A Nanobody for a Larkinella terrae DUF4248 Protein

The surface this nanobody comes to cover is made of helices and adjoining loops, where aromatic and aliphatic side chains mingle with charged and polar ones. It belongs to a DUF4248 domain-containing protein from Larkinella terrae, of which the target may be a single domain.

The target sequence is: MVTTMKKQGPGFRKKVNLFEYDPNRIAFETAYKSFGRSHRQIARQEFCKIHGIQEHTFRAKLCGVQKTYEREAQWMQLFDPYTQAMA

The starting nanobody, 121 residues long, is: EVQLVESGGGLVQPGGSLRLSCAASGRSFSIVHSGWFRQAPGKGRELVASIRSIGGRTYYPDSVEGRFTISRDNAKRMVYLQMNSLRAEDTAVYYCAAIVRDDEGGYEIYWGQGTQVTVSS

Co-folded model of the target and the binder:
């Protein structure tokens, strides 16, 4: 039996969002925050509608508490909230 | 139903050029946004170009800015990617993607099957 490594002190790990450094989360957040503030609402509403999620889930994806899937990041990267629906 | 089909990939030497094409087909559809993504072996898929349906505004990440140009021909339902000054790191499968407005007022993304681009000396 190797040295019992019980030296992990208090506060070893706190407030770690599981997906904070996930490349999909980073791509998703980067695309979303590239929009002007008034247009982020449009992007958020359409994302939630097409992916069937609530706004609190959207916020959890942005900060990395919940997983952002590759298809979700790709959708946000391609979506342009400045375009009118009636093309 | 919308179908996207890419073409124009191949083997090219560093510094060379390729032009990718994406043909969109289907009945009664409206493409709102178009773009190109690429995926290198062992890596995630990344956006390399997009073009808006209104106004023709384009976007490129820094890694391809000045070398890649996206364009479209609405009459022919085509999207193109001109790739110049190609480098080994541009080797990837390139995918055409489009967002189409559905009958529920939502925006769904469609993908082509991909075309291989290999830049090798």
């Amino acid at each position: 039996m190797v040295t019992t490594m019980k030296k992990q002190g208090p506060g070893f790990r706190k407030k770690v969002n599981l997906f904070e450094y996930d490349p999909n989360r980073i791509a998703f957040e980067t695309a979303y925050k590239s929009f002007g503030r008034s247009h982020r609402q449009i992007a958020r509403q359409e994302f939630c509608k097409i992916h069937g999620i609530q706004e609190h889930t959207f916020r959890a994806k942005l900060c990395g508490v919940q997983k952002t899937y590759e298809r979700e990041a790709q959708w946000m990267q391609l979506f342009d909230p400045y375009t009118q629906a009636m093309a | 139903e919308v179908q996207l089909v890419e073409s124009g990939g191949g083997l090219v030497q560093p510094g060379g050029s390729l032009r990718l094409s994406c043909a969109a087909s289907g009945r009664s559809f409206s493409i709102v946004h178009s773009g190109w993504f690429r995926q290198a072996p062992g890596k995630g898929r990344e956006l390399v170009a997009s073009i808006r349906s209104i106004g023709g505004r384009t976007y490129y990440p820094d890694s391809v800015e000045g070398r890649f140009t996206i364009s479209r021909d609405n009459a022919k339902r085509m999207v193109y990617l001109q790739m110049n000054s190609l480098r080994a790191e541009d080797t990837a499968v390139y995918y055409c993607a489009a967002i189409v407005r559905d009958d529920e007022g939502g925006y769904e993304i469609y993908w082509g099957q991909g075309t291989q681009v290999t830049v090798s000396s």

Every structure and binding effect here comes from calculation, not experiment. Residues are numbered straight along each chain, without an antibody numbering scheme. All swaps are in the binder, and each mutant is compared with the parent sequence, the best design so far. At the outset, the parent has no reliably modelled position on the target.

1. What happens if CDR3 takes three swaps: isoleucine 99 to threonine, arginine 101 to phenylalanine and tyrosine 107 to phenylalanine? The predicted effect is negative. A greasy side chain turns polar, while a positive charge and a hydroxyl disappear. Neither parent nor mutant docks convincingly, so no contact can explain the loss.

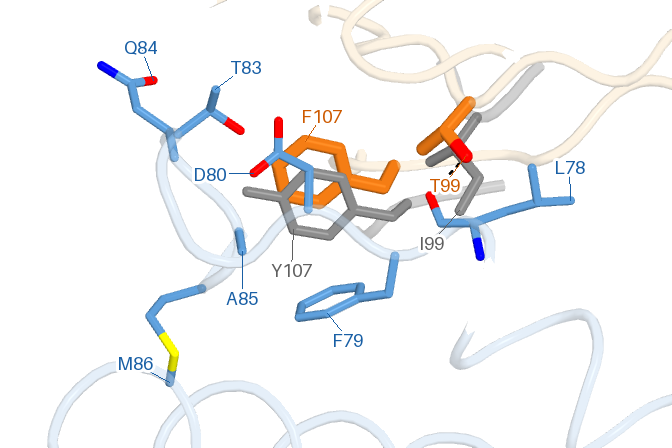
The swaps at 99 and 107 near target Leu78, Phe79 and Gln84, with the old binder laid onto the new pose; old side chains are gray, new ones orange and target residues blue. The close-ups each come from a single predicted structure, whose polar contacts are dashed; the discussion ignores those that don't recur across predictions.

2. What about arginine 52 to serine in CDR2, with alanine 97 to methionine and glutamate 104 to valine in CDR3? The combination is predicted to be harmful. It removes two charges and adds two hydrophobic side chains, but the placement stays uncertain and the blame cannot be divided.

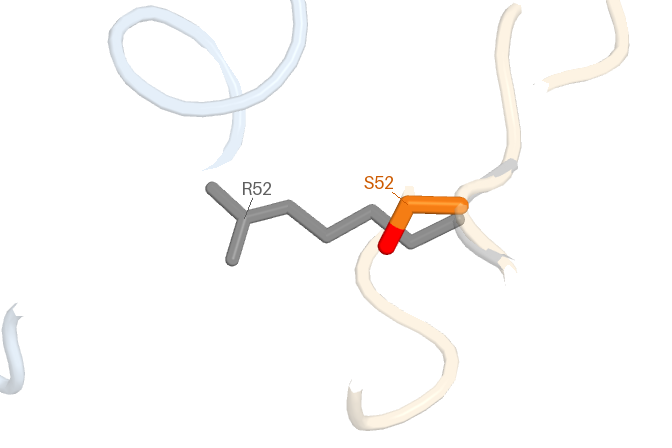
Arginine 52 to serine, with the old binder overlaid on the new pose and no target residue near enough to draw.

3. How does the binder respond to serine 34 to tyrosine in CDR1 and glycine 105 to aspartate in CDR3? Again the predicted effect is negative. A large ring needs room, and losing glycine restricts a loop, though without a dependable pose either explanation is conjecture.

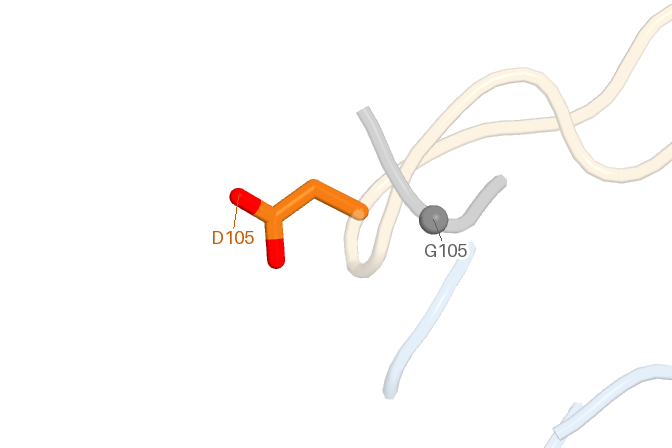
Glycine 105 to aspartate, with the old binder overlaid on the new pose and no target residue in range.

4. Do valine 32 to isoleucine in CDR1 and serine 53 to alanine in CDR2 make a difference? They are predicted to be harmless, with no real gain. One adds a carbon and the other drops a hydroxyl. The docking remains unresolved, and the parent stays.

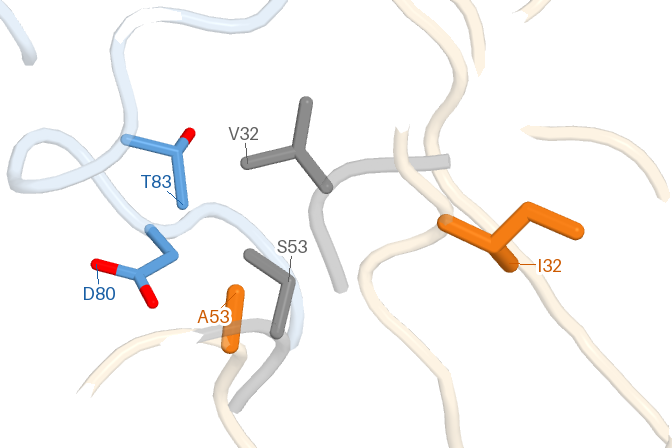
The swaps at 32 and 53 with target Asp80 and Thr83, the old binder overlaid on the new pose.

5. Suppose we take serine 50 to asparagine in CDR2 and tyrosine 107 to arginine in CDR3? The predicted effect is neutral, and neither swap is kept. Trading a ring for a positive charge is substantial, but a draw between two poorly placed binders says little about what a position needs.

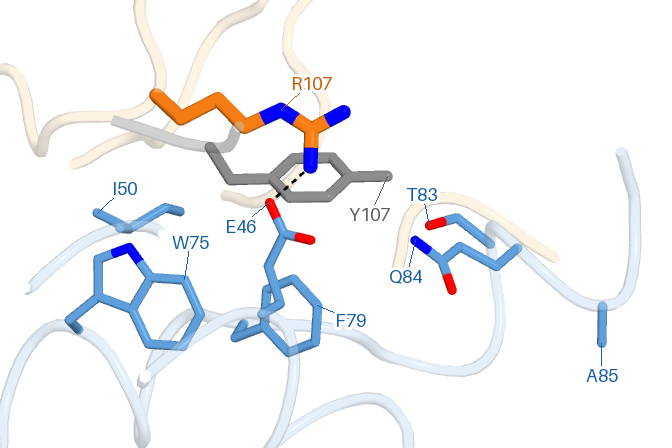
Tyrosine 107 to arginine, with target Glu46, Ile50, Trp75 and Phe79.

6. What comes of histidine 33 to phenylalanine in CDR1 and glutamate 108 to aspartate in CDR3? This pair is predicted to be harmful. The ring loses its hydrogen-bonding nitrogens and the acid shortens, but there are no trustworthy contacts to show which matters.

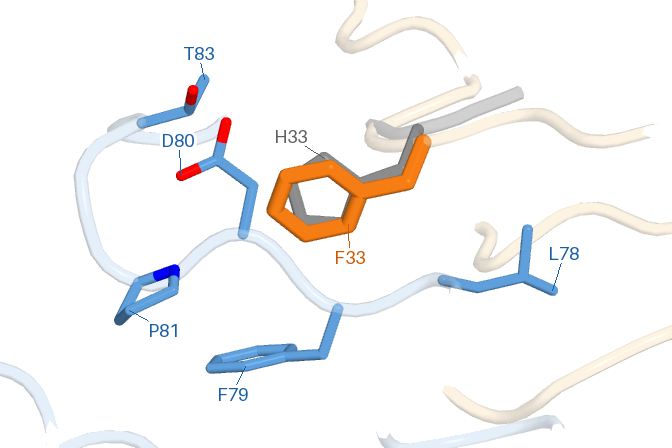
Histidine 33 to phenylalanine, with target Leu78, Phe79 and Asp80.

7. Where do arginine 52 to asparagine and tyrosine 107 to serine leave us? They are predicted to be harmless but no better, so the parent stands. This mutant does have contacts we can read. Asn52 lies against the target's Asp80 and hydrogen-bonds to it, as an amide readily does with a carboxylate, while Ser107 makes a backbone hydrogen bond with the target's Trp75. Plausible bonds alone do not guarantee a better design.

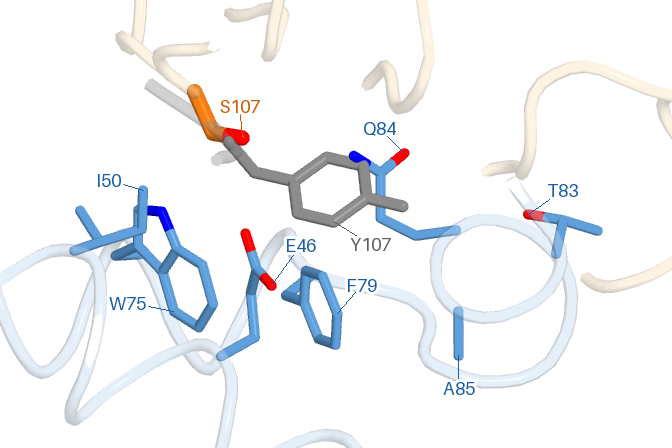
Tyrosine 107 to serine, with target Glu46, Ile50, Trp75 and Phe79.

8. How does CDR3 fare with alanine 97 to serine, isoleucine 99 to threonine and glycine 105 to leucine? The predicted effect is negative, with no credible pose to explain it. Thr99 has now appeared in two losing mutants, though never on its own.

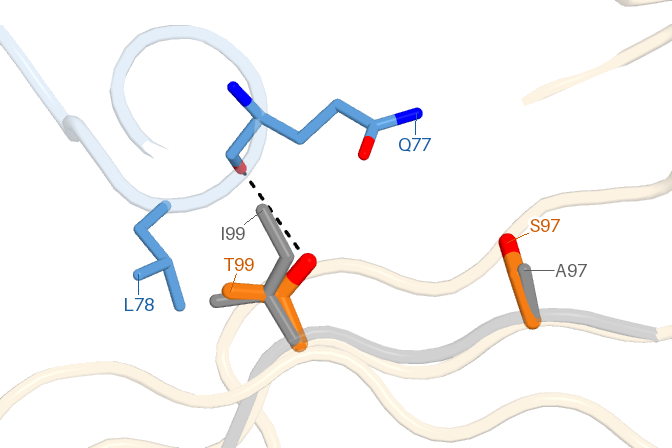
The swaps at 97 and 99 with target Gln77 and Leu78, the old binder overlaid on the new pose.

9. What if the two CDR3 glutamates change, glutamate 104 to tyrosine and glutamate 108 to lysine? That is predicted to be harmful. The loop becomes considerably more positive, but we cannot tell what those charges would face on the target.

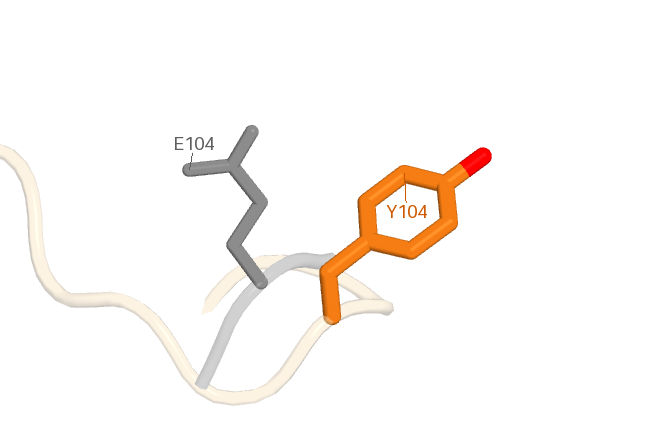
Glutamate 104 to tyrosine, with the old binder overlaid on the new pose and no target residue close enough to show.

10. What of one swap in each CDR: serine 34 to glycine, isoleucine 54 to leucine and isoleucine 109 to tyrosine? Together they have a negative predicted effect. They remove one side chain, reshape another and enlarge a third, leaving the binding position as doubtful as before.

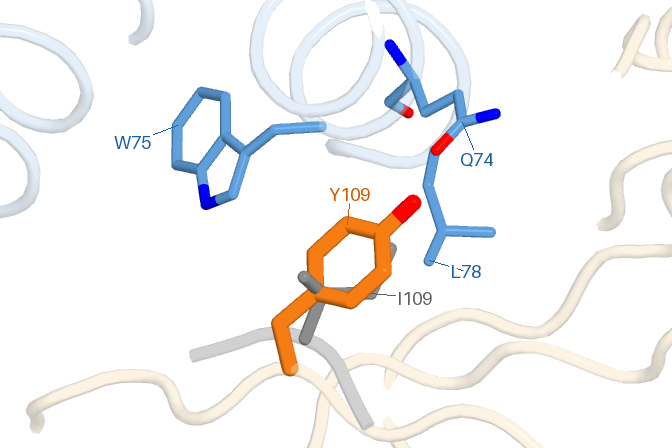
Isoleucine 109 to tyrosine, with target Gln74, Trp75 and Leu78.

11. And serine 50 to threonine with isoleucine 109 to arginine? This mutant's swaps are predicted to be harmful too. The first adds only a methyl, whereas the second replaces hydrocarbon with charge. That makes 109 the likelier suspect, on chemistry alone, since the pose is still unsettled.

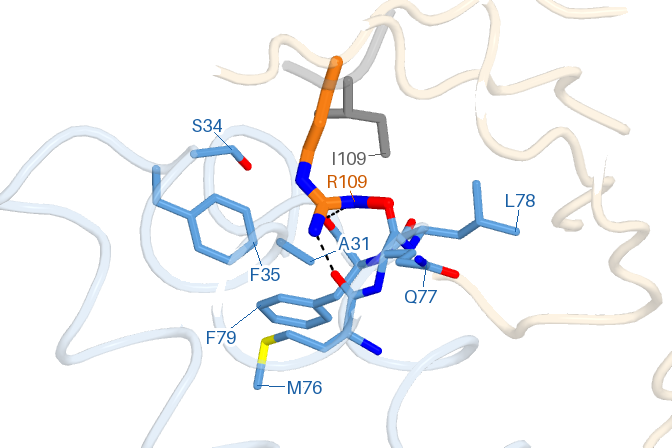
Isoleucine 109 to arginine, with target Phe35, Gln77 and Leu78, the old binder overlaid on the new pose.

12. What follows from alanine 98 to leucine, arginine 101 to methionine and isoleucine 109 to serine, all in CDR3? The predicted effect is negative. Position 98 grows, 101 loses its charge and 109 becomes small and polar. No reliable interface emerges to account for the result.

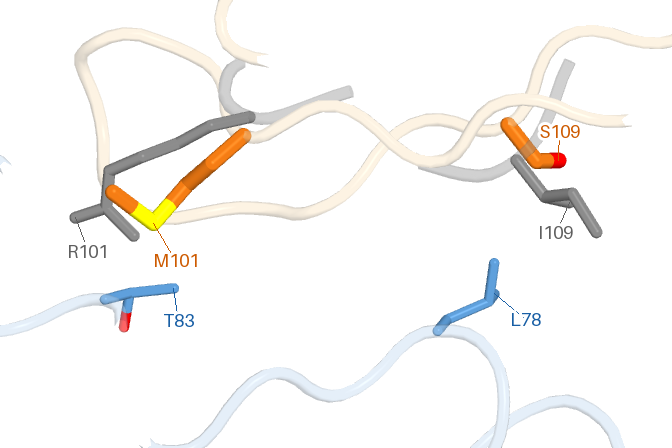
The swaps at 101 and 109 with target Leu78 and Thr83, the old binder overlaid on the new pose.

13. How about serine 34 to leucine in CDR1 and isoleucine 99 to methionine in CDR3? These are predicted to be helpful, and both enter the parent sequence. Where the old residues had no dependable placement, Met99 now nestles against the target's Trp75, Leu78 and Phe79, and Leu34 grazes that same Leu78. Methionine is hydrophobic, unbranched and flexible, so it plausibly adapts to this greasy cluster better than isoleucine does. Its contacts are the fuller ones, but the credit belongs to the pair.

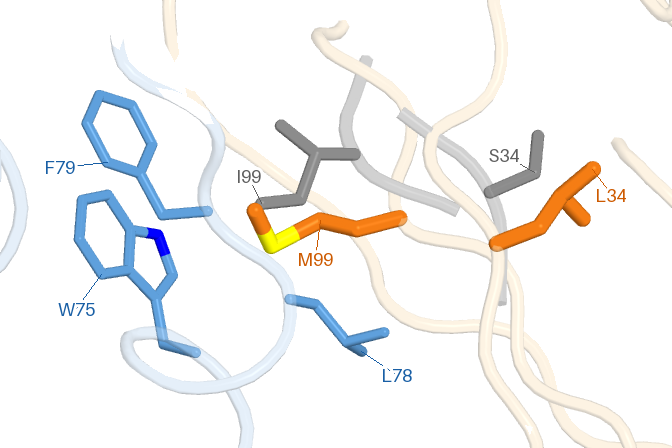
Serine 34 to leucine and isoleucine 99 to methionine, with target Trp75, Leu78 and Phe79.

14. From this parent, what do valine 32 to isoleucine, histidine 33 to asparagine and isoleucine 54 to lysine do? Their predicted effect is positive, and all three are carried forward. Position 32 makes no lasting contact with the target either way. His33 rested on the target's Asp80, whereas the smaller Asn33 only brushes Leu78, Phe79 and Asp80. In CDR2, Lys54 leans on the target's Thr83 just as isoleucine did; lysine can offer a hydrocarbon stem while leaving its charge in water. These contacts do not explain the gain.

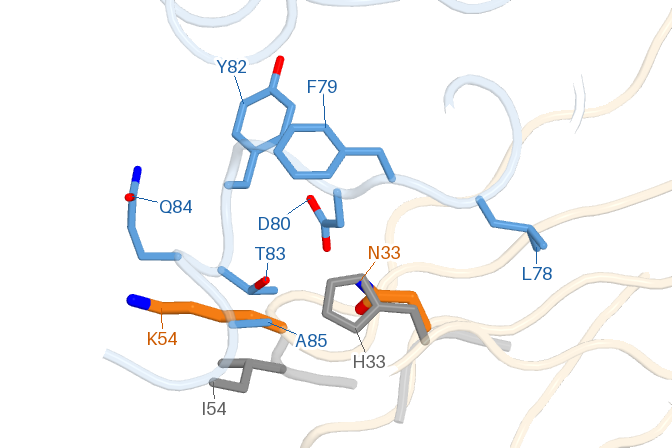
Histidine 33 to asparagine and isoleucine 54 to lysine, with target Leu78, Phe79, Asp80 and Thr83.

15. What happens with alanine 97 to phenylalanine and methionine 99 to valine in CDR3? The pair is predicted to be very harmful, and the binder adopts a different pose. Ala97 lightly touched the target's Leu78, and Met99 lay against Trp75, Leu78 and Phe79. Now Phe97 meets the target's Thr30 and Val99 its Ala27. The ring may be too large for its place, or valine too short to reach the cluster. Either way, keeping side chains hydrophobic does not ensure the same fit.

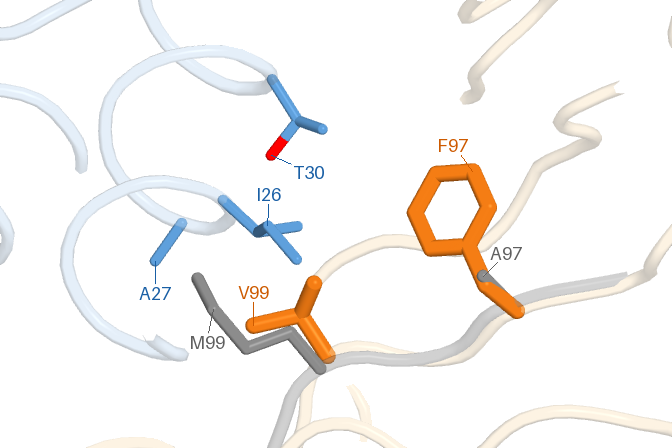
The swaps at 97 and 99 with target Ile26, Ala27 and Thr30, the old binder overlaid on the new pose.

16. What is the result of serine 50 to asparagine, glycine 106 to phenylalanine and isoleucine 109 to leucine? The predicted effect is strongly negative. Yet Asn50 turns a glancing contact with the target's Gln77 into a hydrogen bond to its backbone. In CDR3, Phe106 presses on the target's Ile50, which glycine only skimmed, and Leu109 retains isoleucine's contacts with Gln74 and Leu78. Nothing here accounts for the loss. Perhaps the loop needs glycine's freedom at 106, but that swap is never tested alone.

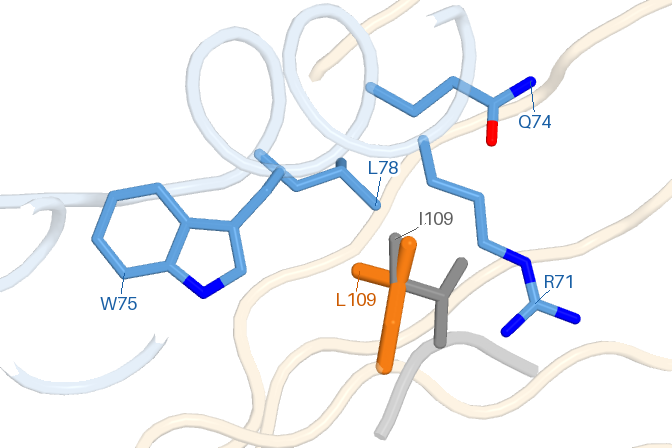
Isoleucine 109 to leucine, with target Arg71, Gln74, Trp75 and Leu78.

17. What do we get from asparagine 33 to threonine in CDR1 and arginine 52 to serine in CDR2? The change is predicted to be helpful, and this mutant becomes the parent. Thr33 replaces asparagine's faint contacts by sitting against the target's Leu78 and hydrogen-bonding to its backbone, a double role suited to a residue with both a methyl and a hydroxyl. Ser52 gives up arginine's packing and salt bridge with the target's Asp80, which it now scarcely reaches. Elsewhere, the binder's Arg101 is no longer close to the target's Lys49, which probably eases a repulsion. Ser52 also appeared in the losing second mutant, so its own worth is unclear.

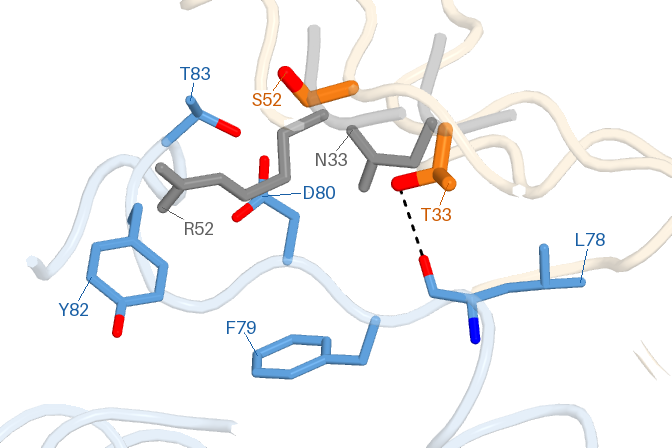
Asparagine 33 to threonine and arginine 52 to serine, with target Leu78, Phe79 and Asp80.

18. How do serine 52 to tyrosine and isoleucine 109 to aspartate compare with that? They are predicted to be very harmful. Tyr52 does more than serine did, lying on the target's Asp80 and bonding to the backbone of Gln77, and the binder's Lys54 gains contact with the target's Tyr82. But Ile109 fitted against the target's Arg71, Gln74 and Leu78, and Asp109 keeps only a trace of the Leu78 contact. The binder's Arg101 and Tyr107 also lose their salt bridge and hydrogen bond to the target's Glu46. A short, charged side chain likely suits this packing site poorly, unsettling CDR3, although Tyr52 may share the blame.

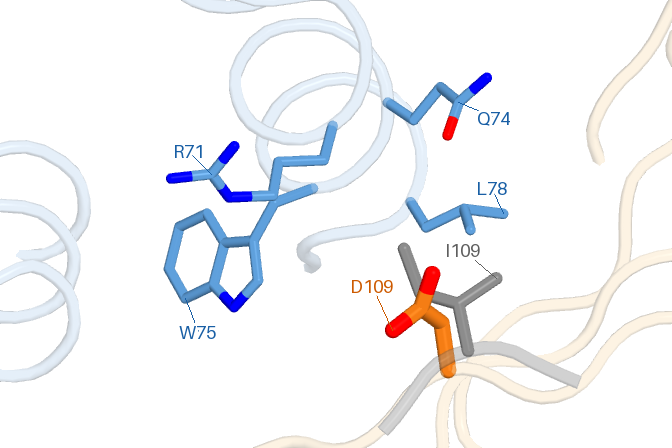
Isoleucine 109 to aspartate, with target Arg71, Gln74, Trp75 and Leu78.

19. What about glycine 105 to serine and tyrosine 107 to valine in CDR3? The predicted effect is sharply negative. Tyr107 hydrogen-bonded to the target's Glu46 and Gln84 and lay against Glu46, Ile50, Trp75 and Phe79. Valine has neither the hydroxyl nor the reach, and merely grazes Glu46, Ile50 and Trp75. Ser105 loses glycine's light contacts with the target's Glu46 and Ile50, and a new contact between the binder's Ile109 and the target's Trp75 fails to compensate. Losing tyrosine is the likely main cost in this pose. Arginine and serine were tolerated at 107 earlier, but in a parent with no settled interface to lose.

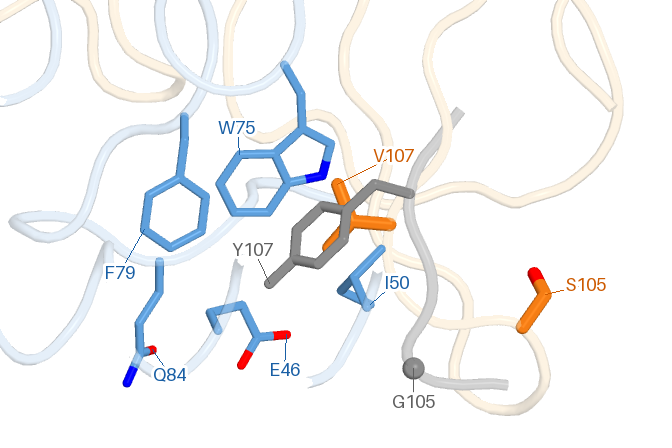
Glycine 105 to serine and tyrosine 107 to valine, with target Glu46, Ile50, Trp75, Phe79 and Gln84.

The best design is the seventeenth mutant, which differs from the start by Ile32, Thr33, Leu34, Ser52, Lys54 and Met99. It is predicted to bind far better than the starting nanobody, and its interface is modelled with confidence.

Its sequence is: EVQLVESGGGLVQPGGSLRLSCAASGRSFSIITLGWFRQAPGKGRELVASISSKGGRTYYPDSVEGRFTISRDNAKRMVYLQMNSLRAEDTAVYYCAAMVRDDEGGYEIYWGQGTQVTVSS

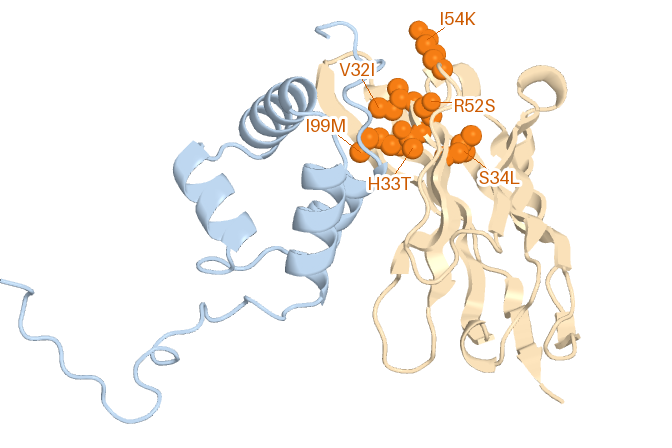
The whole final complex, with the target pale blue, the binder pale orange and side chains that differ from the start as orange spheres.

So what does this target want? The predictions favor covering its Trp75, Leu78 and Phe79 with well-fitted hydrophobic side chains. The binder does this with a flexible methionine at 99 and a tyrosine at 107, which also reaches the target's Ile50 and hydrogen-bonds to Glu46 and Gln84. Isoleucine at 109 covers the target's Arg71, Gln74 and Leu78, while a small threonine at 33 both packs on Leu78 and bonds to its backbone.

Around this core, the model pairs positive charges with the target's acids: binder Arg101 with Glu46, and binder Arg57 with Asp80. Arg57 also rests on the target's Tyr82, and binder Lys54 on Thr83. The framework contributes too, with Phe37 against the target's Gln74 and Leu78, Trp111 against Gln74, Leu47 against Gln77, and Arg45 in a backbone hydrogen bond with Glu70.

With the caution that every swap came in company, the predictions argue against shortening 99 or 107 to valine, putting a ring at 97, placing charge at 109, or replacing the glycines at 105 and 106. They favor preserving the CDR3 fit over collecting extra hydrogen bonds at its expense.